Biochemist: The target is a DUF3277 family protein from Pseudomonadota: MSAKTYAPGQVKIVMGAVALSGLAEDTFVTVAEIGEGITSVSGADGEVARSMSRDSRLRITVTLLQTSASNALLTAMHQADKASDGQGALPVAVTDLRGKSLHAADSAWIVKMPDAGYAAKSGNREWVIETGPSINVIGGNS

The starting antibody Fv is: VH: QVQLQESGPGLVKPSETLSLTCTVSGFSDTYPIDHWVRQAPGKGLEWLGVIYFNLIPRYNTPFTSRLTISVDTSKNQFSLKLSSVTAADTAVYYCARTEDNSLAHWGQGTLVTVSS VL: EIVLTQSPDFQSVTPKEKVTITCRASQSVIFALHWYQQKPDQSPKLLIKHATELMSGIPSRFSGSGSGTDFTLTINSLEAEDAATYYCQQHLLYPRTFGQGTKLEIK

Backbone model:
Amino acid sequence: MSAKTYAPGQVKIVMGAVALSGLAEDTFVTVAEIGEGITSVSGADGEVARSMSRDSRLRITVTLLQTSASNALLTAMHQADKASDGQGALPVAVTDLRGKSLHAADSAWIVKMPDAGYAAKSGNREWVIETGPSINVIGGNS
Amino acid sequence: QVQLQESGPGLVKPSETLSLTCTVSGFSDTYPIDHWVRQAPGKGLEWLGVIYFNLIPRYNTPFTSRLTISVDTSKNQFSLKLSSVTAADTAVYYCARTEDNSLAHWGQGTLVTVSS
Amino acid sequence: EIVLTQSPDFQSVTPKEKVTITCRASQSVIFALHWYQQKPDQSPKLLIKHATELMSGIPSRFSGSGSGTDFTLTINSLEAEDAATYYCQQHLLYPRTFGQGTKLEIK
């Protein structure tokens, strides 16, 4: 049995044509479903019904060092999106080059500018990206 | 280092489909961002489209109904198909790959002439 | 669509002169602008990425400056091999767009 490898440096986050760099040290990206895929309700007599949702929207949270040059690129994308006349959404992907995980959407946008804190030590900037319909595959590593 | 090479017919008849392939060799990412750009004789560069991560194509607005960009990962190739061509589609066609947000790697270009 | 307008369209220049090429964007691209050189019958070659970052292997006589909407490519002592067409290109918004080109010729 050979060892399997996860390399955080091989996780790539691409928004539009921009590959993000200057990622935070700990959790630098999370991918979460916005909706619930399958839900259930109890009827008055205790029967359970399940509902299957086609809502595959994702919320992708990327944490960059405040010194990252990618902060300016994401700022420019957000500003251009707000200024653009219907040229809104850009593709997004989060992928593990050493694994089989892929989180991708054809349309995505930056929700808002991150809060900007300033302290004696360098901090982080948290960017929130929401998507339209997505491919969301969690796989293993080799 | 990444190398790109365009291939395909140099002559296409009007109303037919222009079909080109870009073969990629050397070191390469699993989910690249690859482009097609063309240049009509004596004219400037025109961006045609991109395919993100081997999955998500985006096309320049005038081409959305005629252009298809696709990938064959088993052959390290991506392709362009442009349907219903006219003489205005005569150009040198380049494939290119994004590195650090810029078009750092270009193929040599291939001339496609649309003529009867 | 972001329109990039270069100036001048054409310039005939003497070796050793300083040459300045400008690129103006129809809206801010912050620093998401690149410069390419294309010699006759060759593919474009990336010179400068992100407005100011000189690519490895490009002579130091080339430099880029600017941000927002106004960008400049400077050649600080033109050499004969610099005769080419130069393009700016933005990658911030879809569709990606190029400037119309600036052709430099040696006197």
């Amino acid at each position: 049995m050979s060892a399997k490898t996860y390399a955080p440096g091989q996780v790539k986050i691409v928004m539009g044509a921009v590959a993000l760099s200057g990622l935070a040290e700990d959790t630098f990206v999370t991918v979460a479903e916005i909706g619930e895929g399958i839900t259930s309700v109890s009827g008055a007599d205790g029967e359970v019904a399940r509902s299957m949702s086609r809502d595959s929207r994702l919320r992708i949270t990327v944490t960059l060092l405040q010194t990252s040059a990618s902060n300016a690129l994401l700022t420019a994308m957000h500003q251009a999106d707000k200024a653009s006349d219907g040229q809104g959404a850009l593709p997004v992907a989060v992928t593990d080059l050493r694994g089989k995980s892929l989180h991708a959407a054809d349309s995505a946008w930056i929700v808002k500018m991150p809060d900007a804190g300033y302290a004696a030590k360098s901090g982080n900037r948290e960017w929130v990206i929401e998507t339209g319909p997505s491919i969301n595959v969690i796989g293993g590593n080799s | 280092q990444v190398q790109l090479q365009e291939s395909g017919p140099g002559l296409v008849k009007p109303s037919e489909t222009l079909s080109l392939t870009c073969t990629v060799s050397g070191f390469s990412d699993t989910y690249p961002i690859d482009h097609w750009v063309r240049q009509a004789p004596g004219k400037g560069l025109e961006w045609l489209g991109v395919i993100y991560f081997n999955l998500i194509p985006r096309y320049n607005t005038p081409f959305t109904s005629r252009l298809t960009i696709s990938v064959d990962t088993s052959k390290n190739q991506f392709s362009l198909k442009l349907s219903s061509v006219t003489a205005a589609d005569t150009a040198v066609y380049y494939c290119a790959r994004t590195e650090d947000n810029s078009l750092a790697h270009w193929g040599q270009g291939t001339l496609v002439t649309v003529s009867s | 669509e972001i329109v990039l307008t270069q100036s001048p369209d054409f310039q005939s220049v003497t070796p050793k002169e300083k040459v300045t090429i400008t690129c103006r964007a129809s809206q801010s691209v912050i620093f998401a602008l690149h410069w390419y050189q294309q010699k006759p019958d060759q593919s474009p070659k990336l010179l400068i990425k992100h407005a100011t970052e000189l690519m490895s292997g490009i002579p130091s006589r080339f430099s880029g400056s600017g941000s927002g909407t106004d960008f400049t490519l400077t050649i600080n002592s033109l050499e004969a091999e610099d005769a080419a067409t130069y393009y700016c290109q933005q990658h911030l918004l879809y569709p990606r767009t190029f400037g119309q080109g600036t052709k430099l010729e040696i006197k």

Structural biologist: All structures and effects on binding discussed here are computed predictions, not laboratory measurements.

Biochemist: I number each chain sequentially, with H: for heavy, L: for light and no prefix for the target. What happens with L to Y at position H:55 and L to D at position L:92?

Structural biologist: The starting design has no reliable placement on the target, so neither leucine has assignable contacts. The pair is predicted to weaken binding. Its placement is also uncertain, leaving no structural explanation, and the start remains the parent.

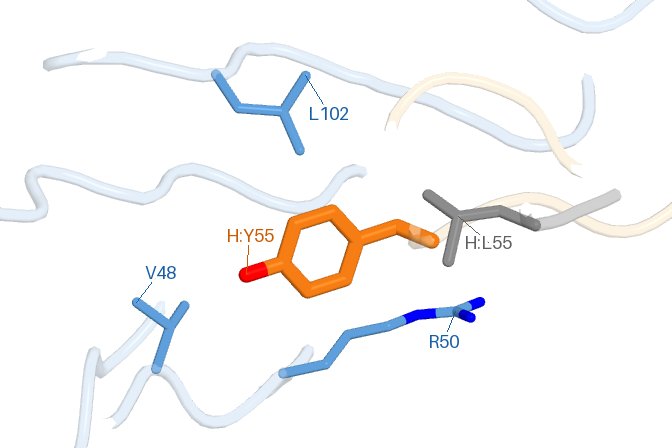
L to Y at position H:55 is shown with V48, R50 and L102, with the old side chain gray, the new one orange and target residues blue. These views use one predicted model apiece and draw its polar contacts as dashes; the discussion ignores those that don't recur across predictions.

Biochemist: How about F to L at position H:53 with L to V at position H:55?

Structural biologist: Again, the old contacts are unknown. These CDR-H2 mutations are predicted to improve binding greatly, and both carry forward. The antibody now settles into place, H:L53 against K12, V14 and T95, and H:V55 against L102. Smaller hydrophobic side chains may fit these target strands better, though neither mutation can take sole credit.

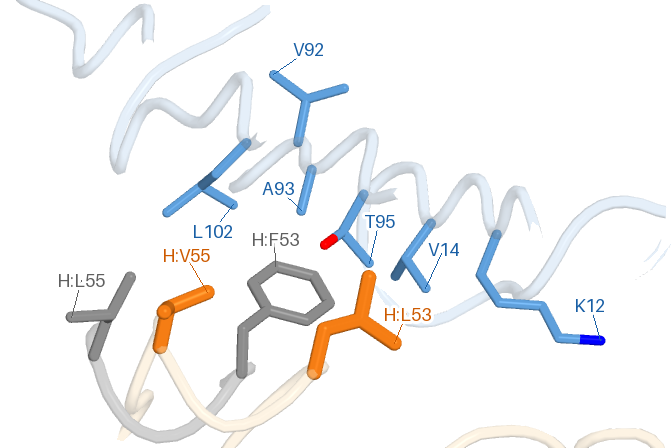
F to L at position H:53 and L to V at position H:55 appear with K12, V14, T95 and L102.

Biochemist: And Y to I at position H:31 with A to W at position L:32?

Structural biologist: In CDR-H1, H:Y31 lies against K12, V14 and A19 and hydrogen-bonds to the backbone of I13 and L20. In CDR-L1, L:A32 grazes L73. The variant is expected to reduce affinity sharply, so the parent stays. The antibody loses its defined placement, perhaps through losing the tyrosine's anchoring, crowding by tryptophan, or both.

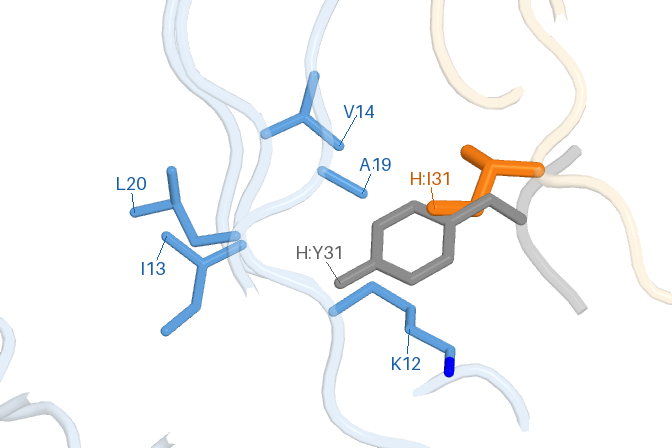
Y to I at position H:31 is drawn with K12, I13, V14, A19 and L20.

Biochemist: What does Y to I at position H:52 do?

Structural biologist: This CDR-H2 tyrosine contacts V14 and A17 and hydrogen-bonds to the G16 backbone. Replacing it is predicted to strengthen binding substantially, making this the parent. H:I52 gives up the hydrogen bond and rests against V14 and P91, suggesting that a compact, nonpolar side chain suits this hydrophobic patch better.

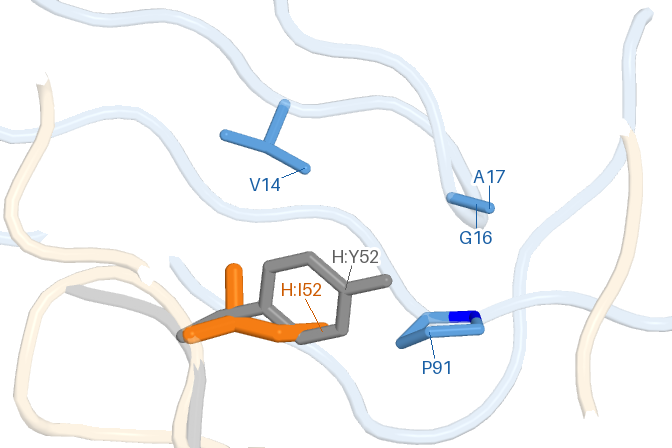
Y to I at position H:52 appears with V14, G16, A17 and P91.

Biochemist: What about Q to R at position L:27 and F to V at position L:31?

Structural biologist: Both are in CDR-L1, where L:Q27 brushes A80 and L:F31 covers the helical residues A69, A72 and L73. The pair is predicted to impair binding and is dropped. L:R27 still only brushes A80, while L:V31 has no lasting contact. Valine is probably too short to reach the helix, although its effect is not isolated.

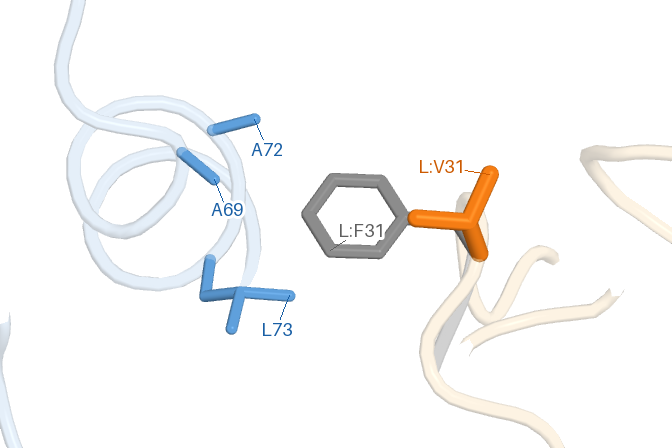
F to V at position L:31 is shown with A69, A72 and L73.

Biochemist: How do H to L at position L:91 and L to V at position L:92 fare?

Structural biologist: In CDR-L3, L:H91 lightly touches A17, V18 and L73, and L:L92 sits against A76. This variant is predicted to weaken binding markedly, so the parent stands. L:L91 just grazes A17, while L:V92 meets A76 and M77. Neighbors in the loop gain contacts, but H:L53 loses K12, L:I30 loses A72 and L:F31 loses A69. The mutations may shift the whole interface unfavorably.

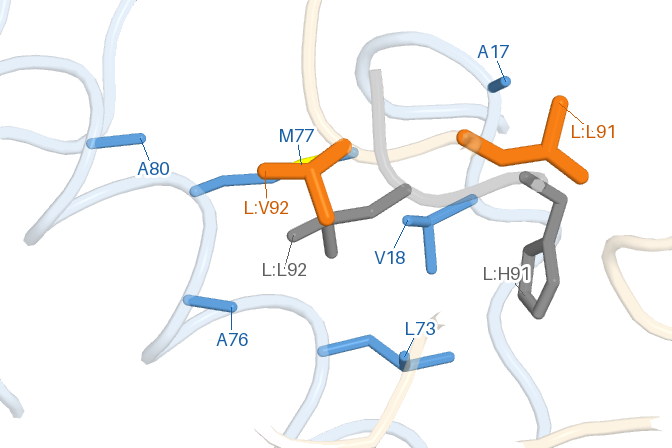
H to L at position L:91 and L to V at position L:92 appear with A17, V18, L73, A76 and M77.

Biochemist: And V to L at position H:55 with L to Y at position L:92?

Structural biologist: The old residues touch L102 and A76, respectively. The combination is expected to reduce affinity greatly and is set aside. H:L55 still meets L102, and L:Y92 contacts L73 and A76, hydrogen-bonding to the latter's backbone. Elsewhere, H:Y31 gains a backbone bond to I13, while L:Y94 loses P91. These contacts do not readily explain the result, though extra bulk at either site might strain the fit.

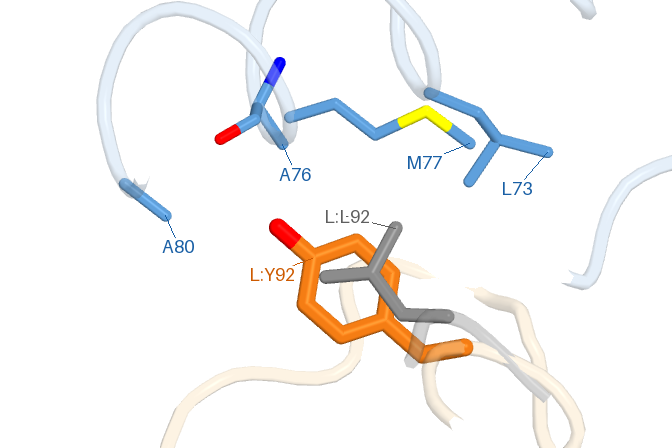
L to Y at position L:92 is drawn with L73, A76, M77 and A80.

Biochemist: What comes of I to V at position L:30?

Structural biologist: This CDR-L1 isoleucine leans on A72, L73 and A76. Predicted binding is essentially unchanged, and the parent stays. Valine only skims the same residues, and L:F31 loses A72, so tight packing here seems dispensable.

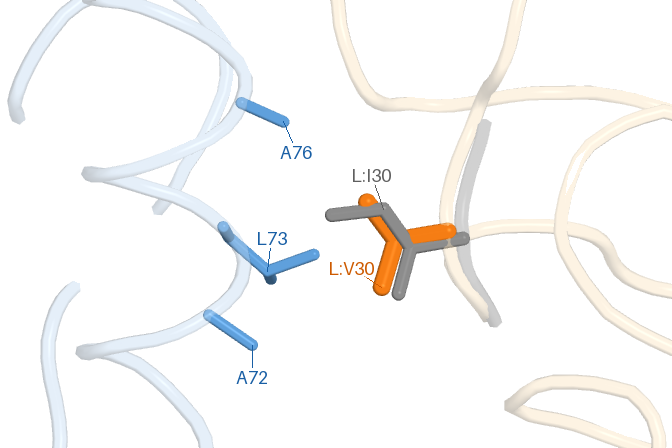
I to V at position L:30 appears with A72, L73 and A76.

Biochemist: What if I to V at position L:30 comes with R to L at position L:96?

Structural biologist: L:I30 has those same helix contacts, and L:R96 in CDR-L3 hydrogen-bonds to the A17 backbone. Together the mutations are expected to enhance affinity, and both enter the parent. L:V30 touches A72 and L73, while L:L96 grazes A17. L:H91 gains packing with A17, L:L92 with M77 and H:I56 with D106, although CDR-H1 loses some contacts. Since the valine alone is neutral, L:L96 probably deserves the credit, perhaps because it removes a charge that is costly to bury beside a nonpolar loop.

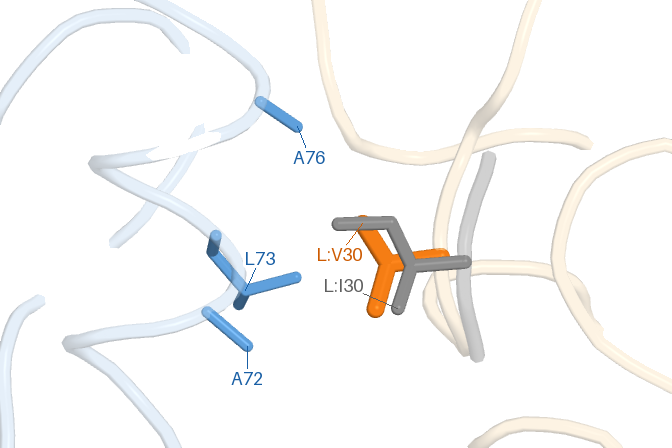
I to V at position L:30 is shown in this variant with A72, L73 and A76.

Biochemist: How about R to W at position H:58 and E to D at position H:99?

Structural biologist: H:R58 in CDR-H2 lies against P91 and hydrogen-bonds to the D106 backbone, while H:E99 in CDR-H3 has no persistent contact. Affinity is expected to stay about level, and neither mutation is kept. Tryptophan retains P91 without the bond, and H:D99 remains unengaged. New packing of H:I33 with V14 and L:L93 with L90 may offset the lost bond.

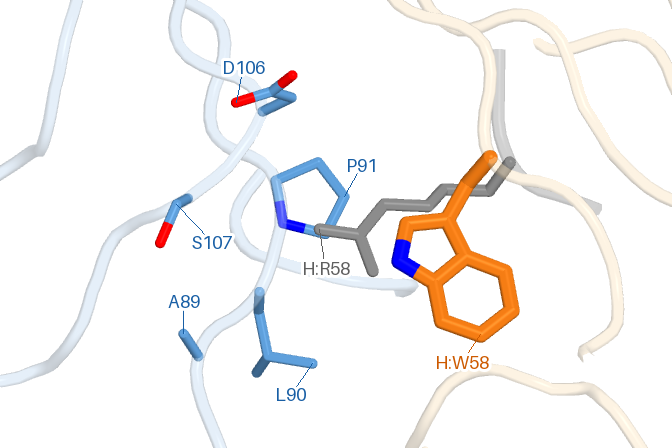
R to W at position H:58 is drawn with L90, P91 and D106.

Biochemist: And I to L at position H:56?

Structural biologist: This CDR-H2 residue spans P91, A104 and D106. The mutation makes little difference to predicted binding, so the parent holds. Leucine contacts A104 and A105, and L:L93 picks up L90, apparently trading one hydrophobic arrangement for a comparable one.

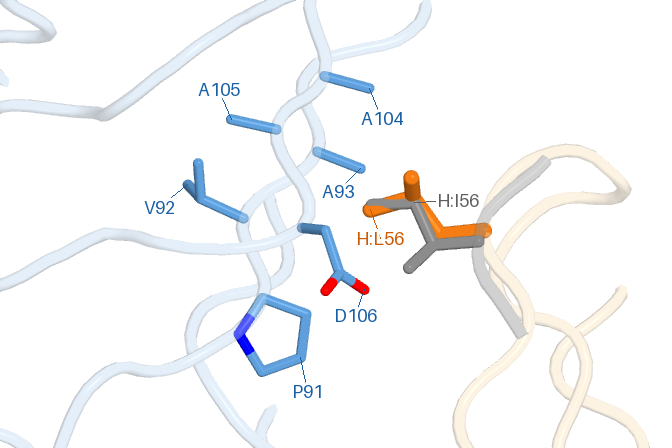
I to L at position H:56 appears with P91, A104, A105 and D106.

Biochemist: What follows from L to F at position H:53 with F to Y at position L:31?

Structural biologist: In the parent, H:L53 touches V14 and T95, and L:F31 touches A69 and L73. Binding is predicted to remain similar, and the variant is not adopted. Both positions keep their partners, with H:F53 adding K12 and A93, and L:Y31 a hydrogen bond to the A69 backbone. Both rings seem tolerated here, but added contacts need not bring an advantage.

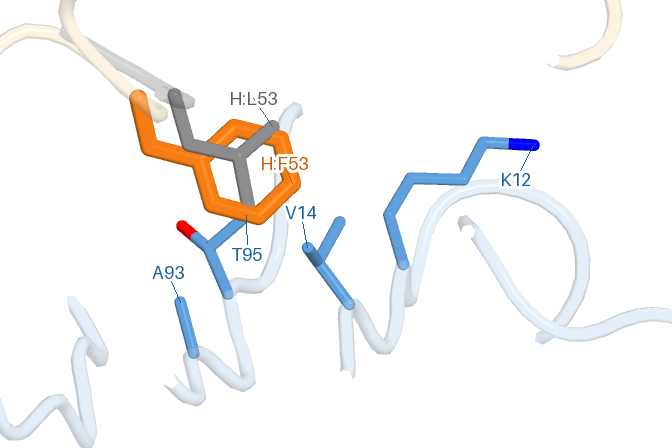
L to F at position H:53 is shown with K12, V14, A93 and T95.

Biochemist: What about N to F at position H:101 and V to L at position L:30?

Structural biologist: H:N101 in CDR-H3 contacts V18 and hydrogen-bonds to the A19 backbone, while L:V30 meets A72 and L73. The pair is predicted to impair binding severely and is discarded. H:F101 touches V18 and L73 but loses the bond, L:L30 adds A76, and L:L92 loses M77. The missing polar anchor or the added bulk could be responsible.

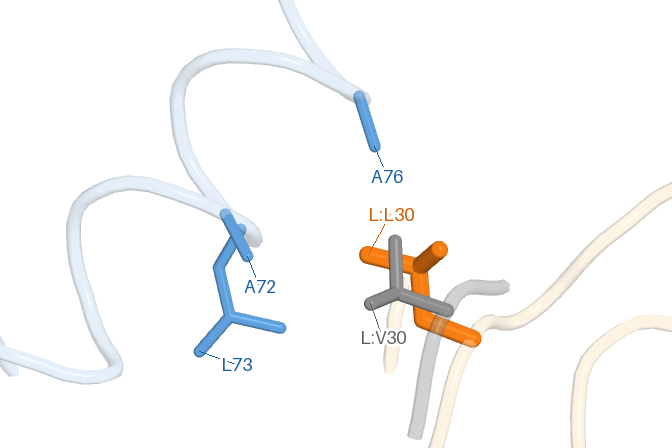
V to L at position L:30 is drawn with A72, L73 and A76.

Biochemist: How does P to T at position H:57 fare with F to Y at position L:31?

Structural biologist: H:P57 in CDR-H2 makes no regular contact, and L:F31 rests on A69 and L73. Expected affinity hardly moves, so the parent is retained. Threonine brushes D106, and tyrosine again keeps its packing and bonds to the A69 backbone. That bond may merely replace one with water.

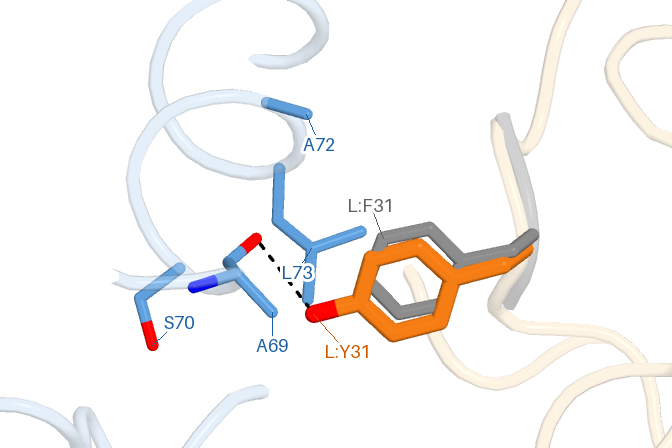
F to Y at position L:31 appears with A69, S70, A72 and L73.

Biochemist: And I to L at position H:52?

Structural biologist: The isoleucine sits against V14 and P91. This mutation is predicted to leave binding much as it is and is not carried forward. Leucine touches the same residues, suggesting that size and nonpolar character matter more than branching.

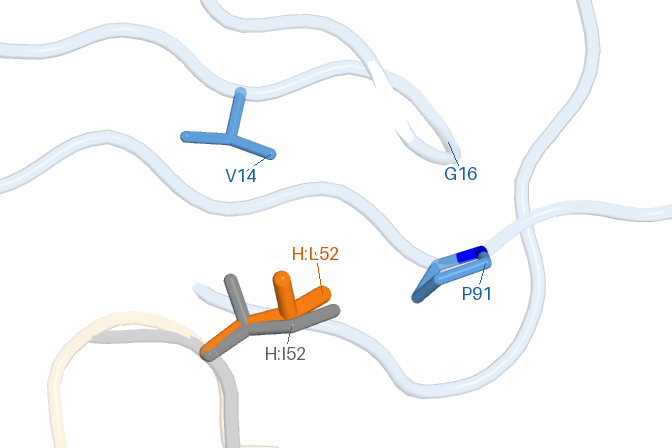
I to L at position H:52 is shown with V14, G16 and P91.

Biochemist: Which design comes out best overall?

Structural biologist: The current parent, carrying H:I52, H:L53, H:V55, L:V30 and L:L96, has a confidently modelled interface and is predicted to bind far better than the start: VH: QVQLQESGPGLVKPSETLSLTCTVSGFSDTYPIDHWVRQAPGKGLEWLGVIILNVIPRYNTPFTSRLTISVDTSKNQFSLKLSSVTAADTAVYYCARTEDNSLAHWGQGTLVTVSS VL: EIVLTQSPDFQSVTPKEKVTITCRASQSVVFALHWYQQKPDQSPKLLIKHATELMSGIPSRFSGSGSGTDFTLTINSLEAEDAATYYCQQHLLYPLTFGQGTKLEIK

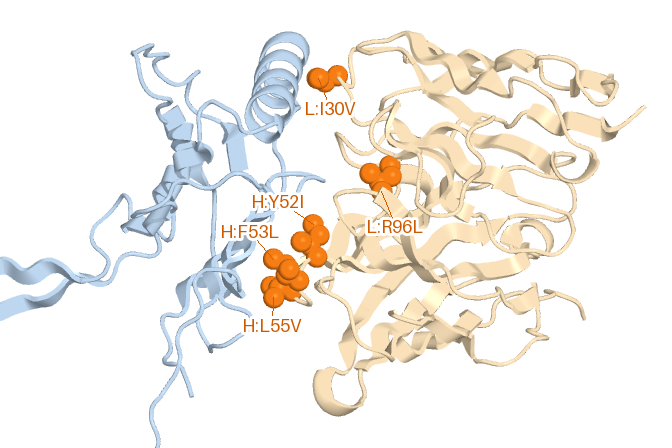
The whole final complex shows the target in pale blue, the binder in pale orange and side chains differing from the start as orange spheres.

Biochemist: What does this target want from a binder?

Structural biologist: The predictions favor modest hydrophobic side chains across CDR-H2: isoleucine or leucine at H:52 against V14 and P91, valine at H:55 against L102, and isoleucine or leucine at H:56 near A104. H:53 appears to accept leucine or phenylalanine over V14 and T95.

Along the target helix, they favor an aromatic ring at L:31, valine or isoleucine at L:30, and leucine at L:92. Around the loop from G16 to A19, they favor keeping H:Y31, H:N101, L:H91 and L:Y94, with leucine rather than arginine at L:96.

They argue against tyrosine at H:52 and, less certainly because the mutations come in pairs, against enlarging H:55, L:32 or H:101, shrinking H:31 or L:31, or replacing L:L92. Overall, they reward a well-fitted nonpolar surface more consistently than extra contacts or hydrogen bonds.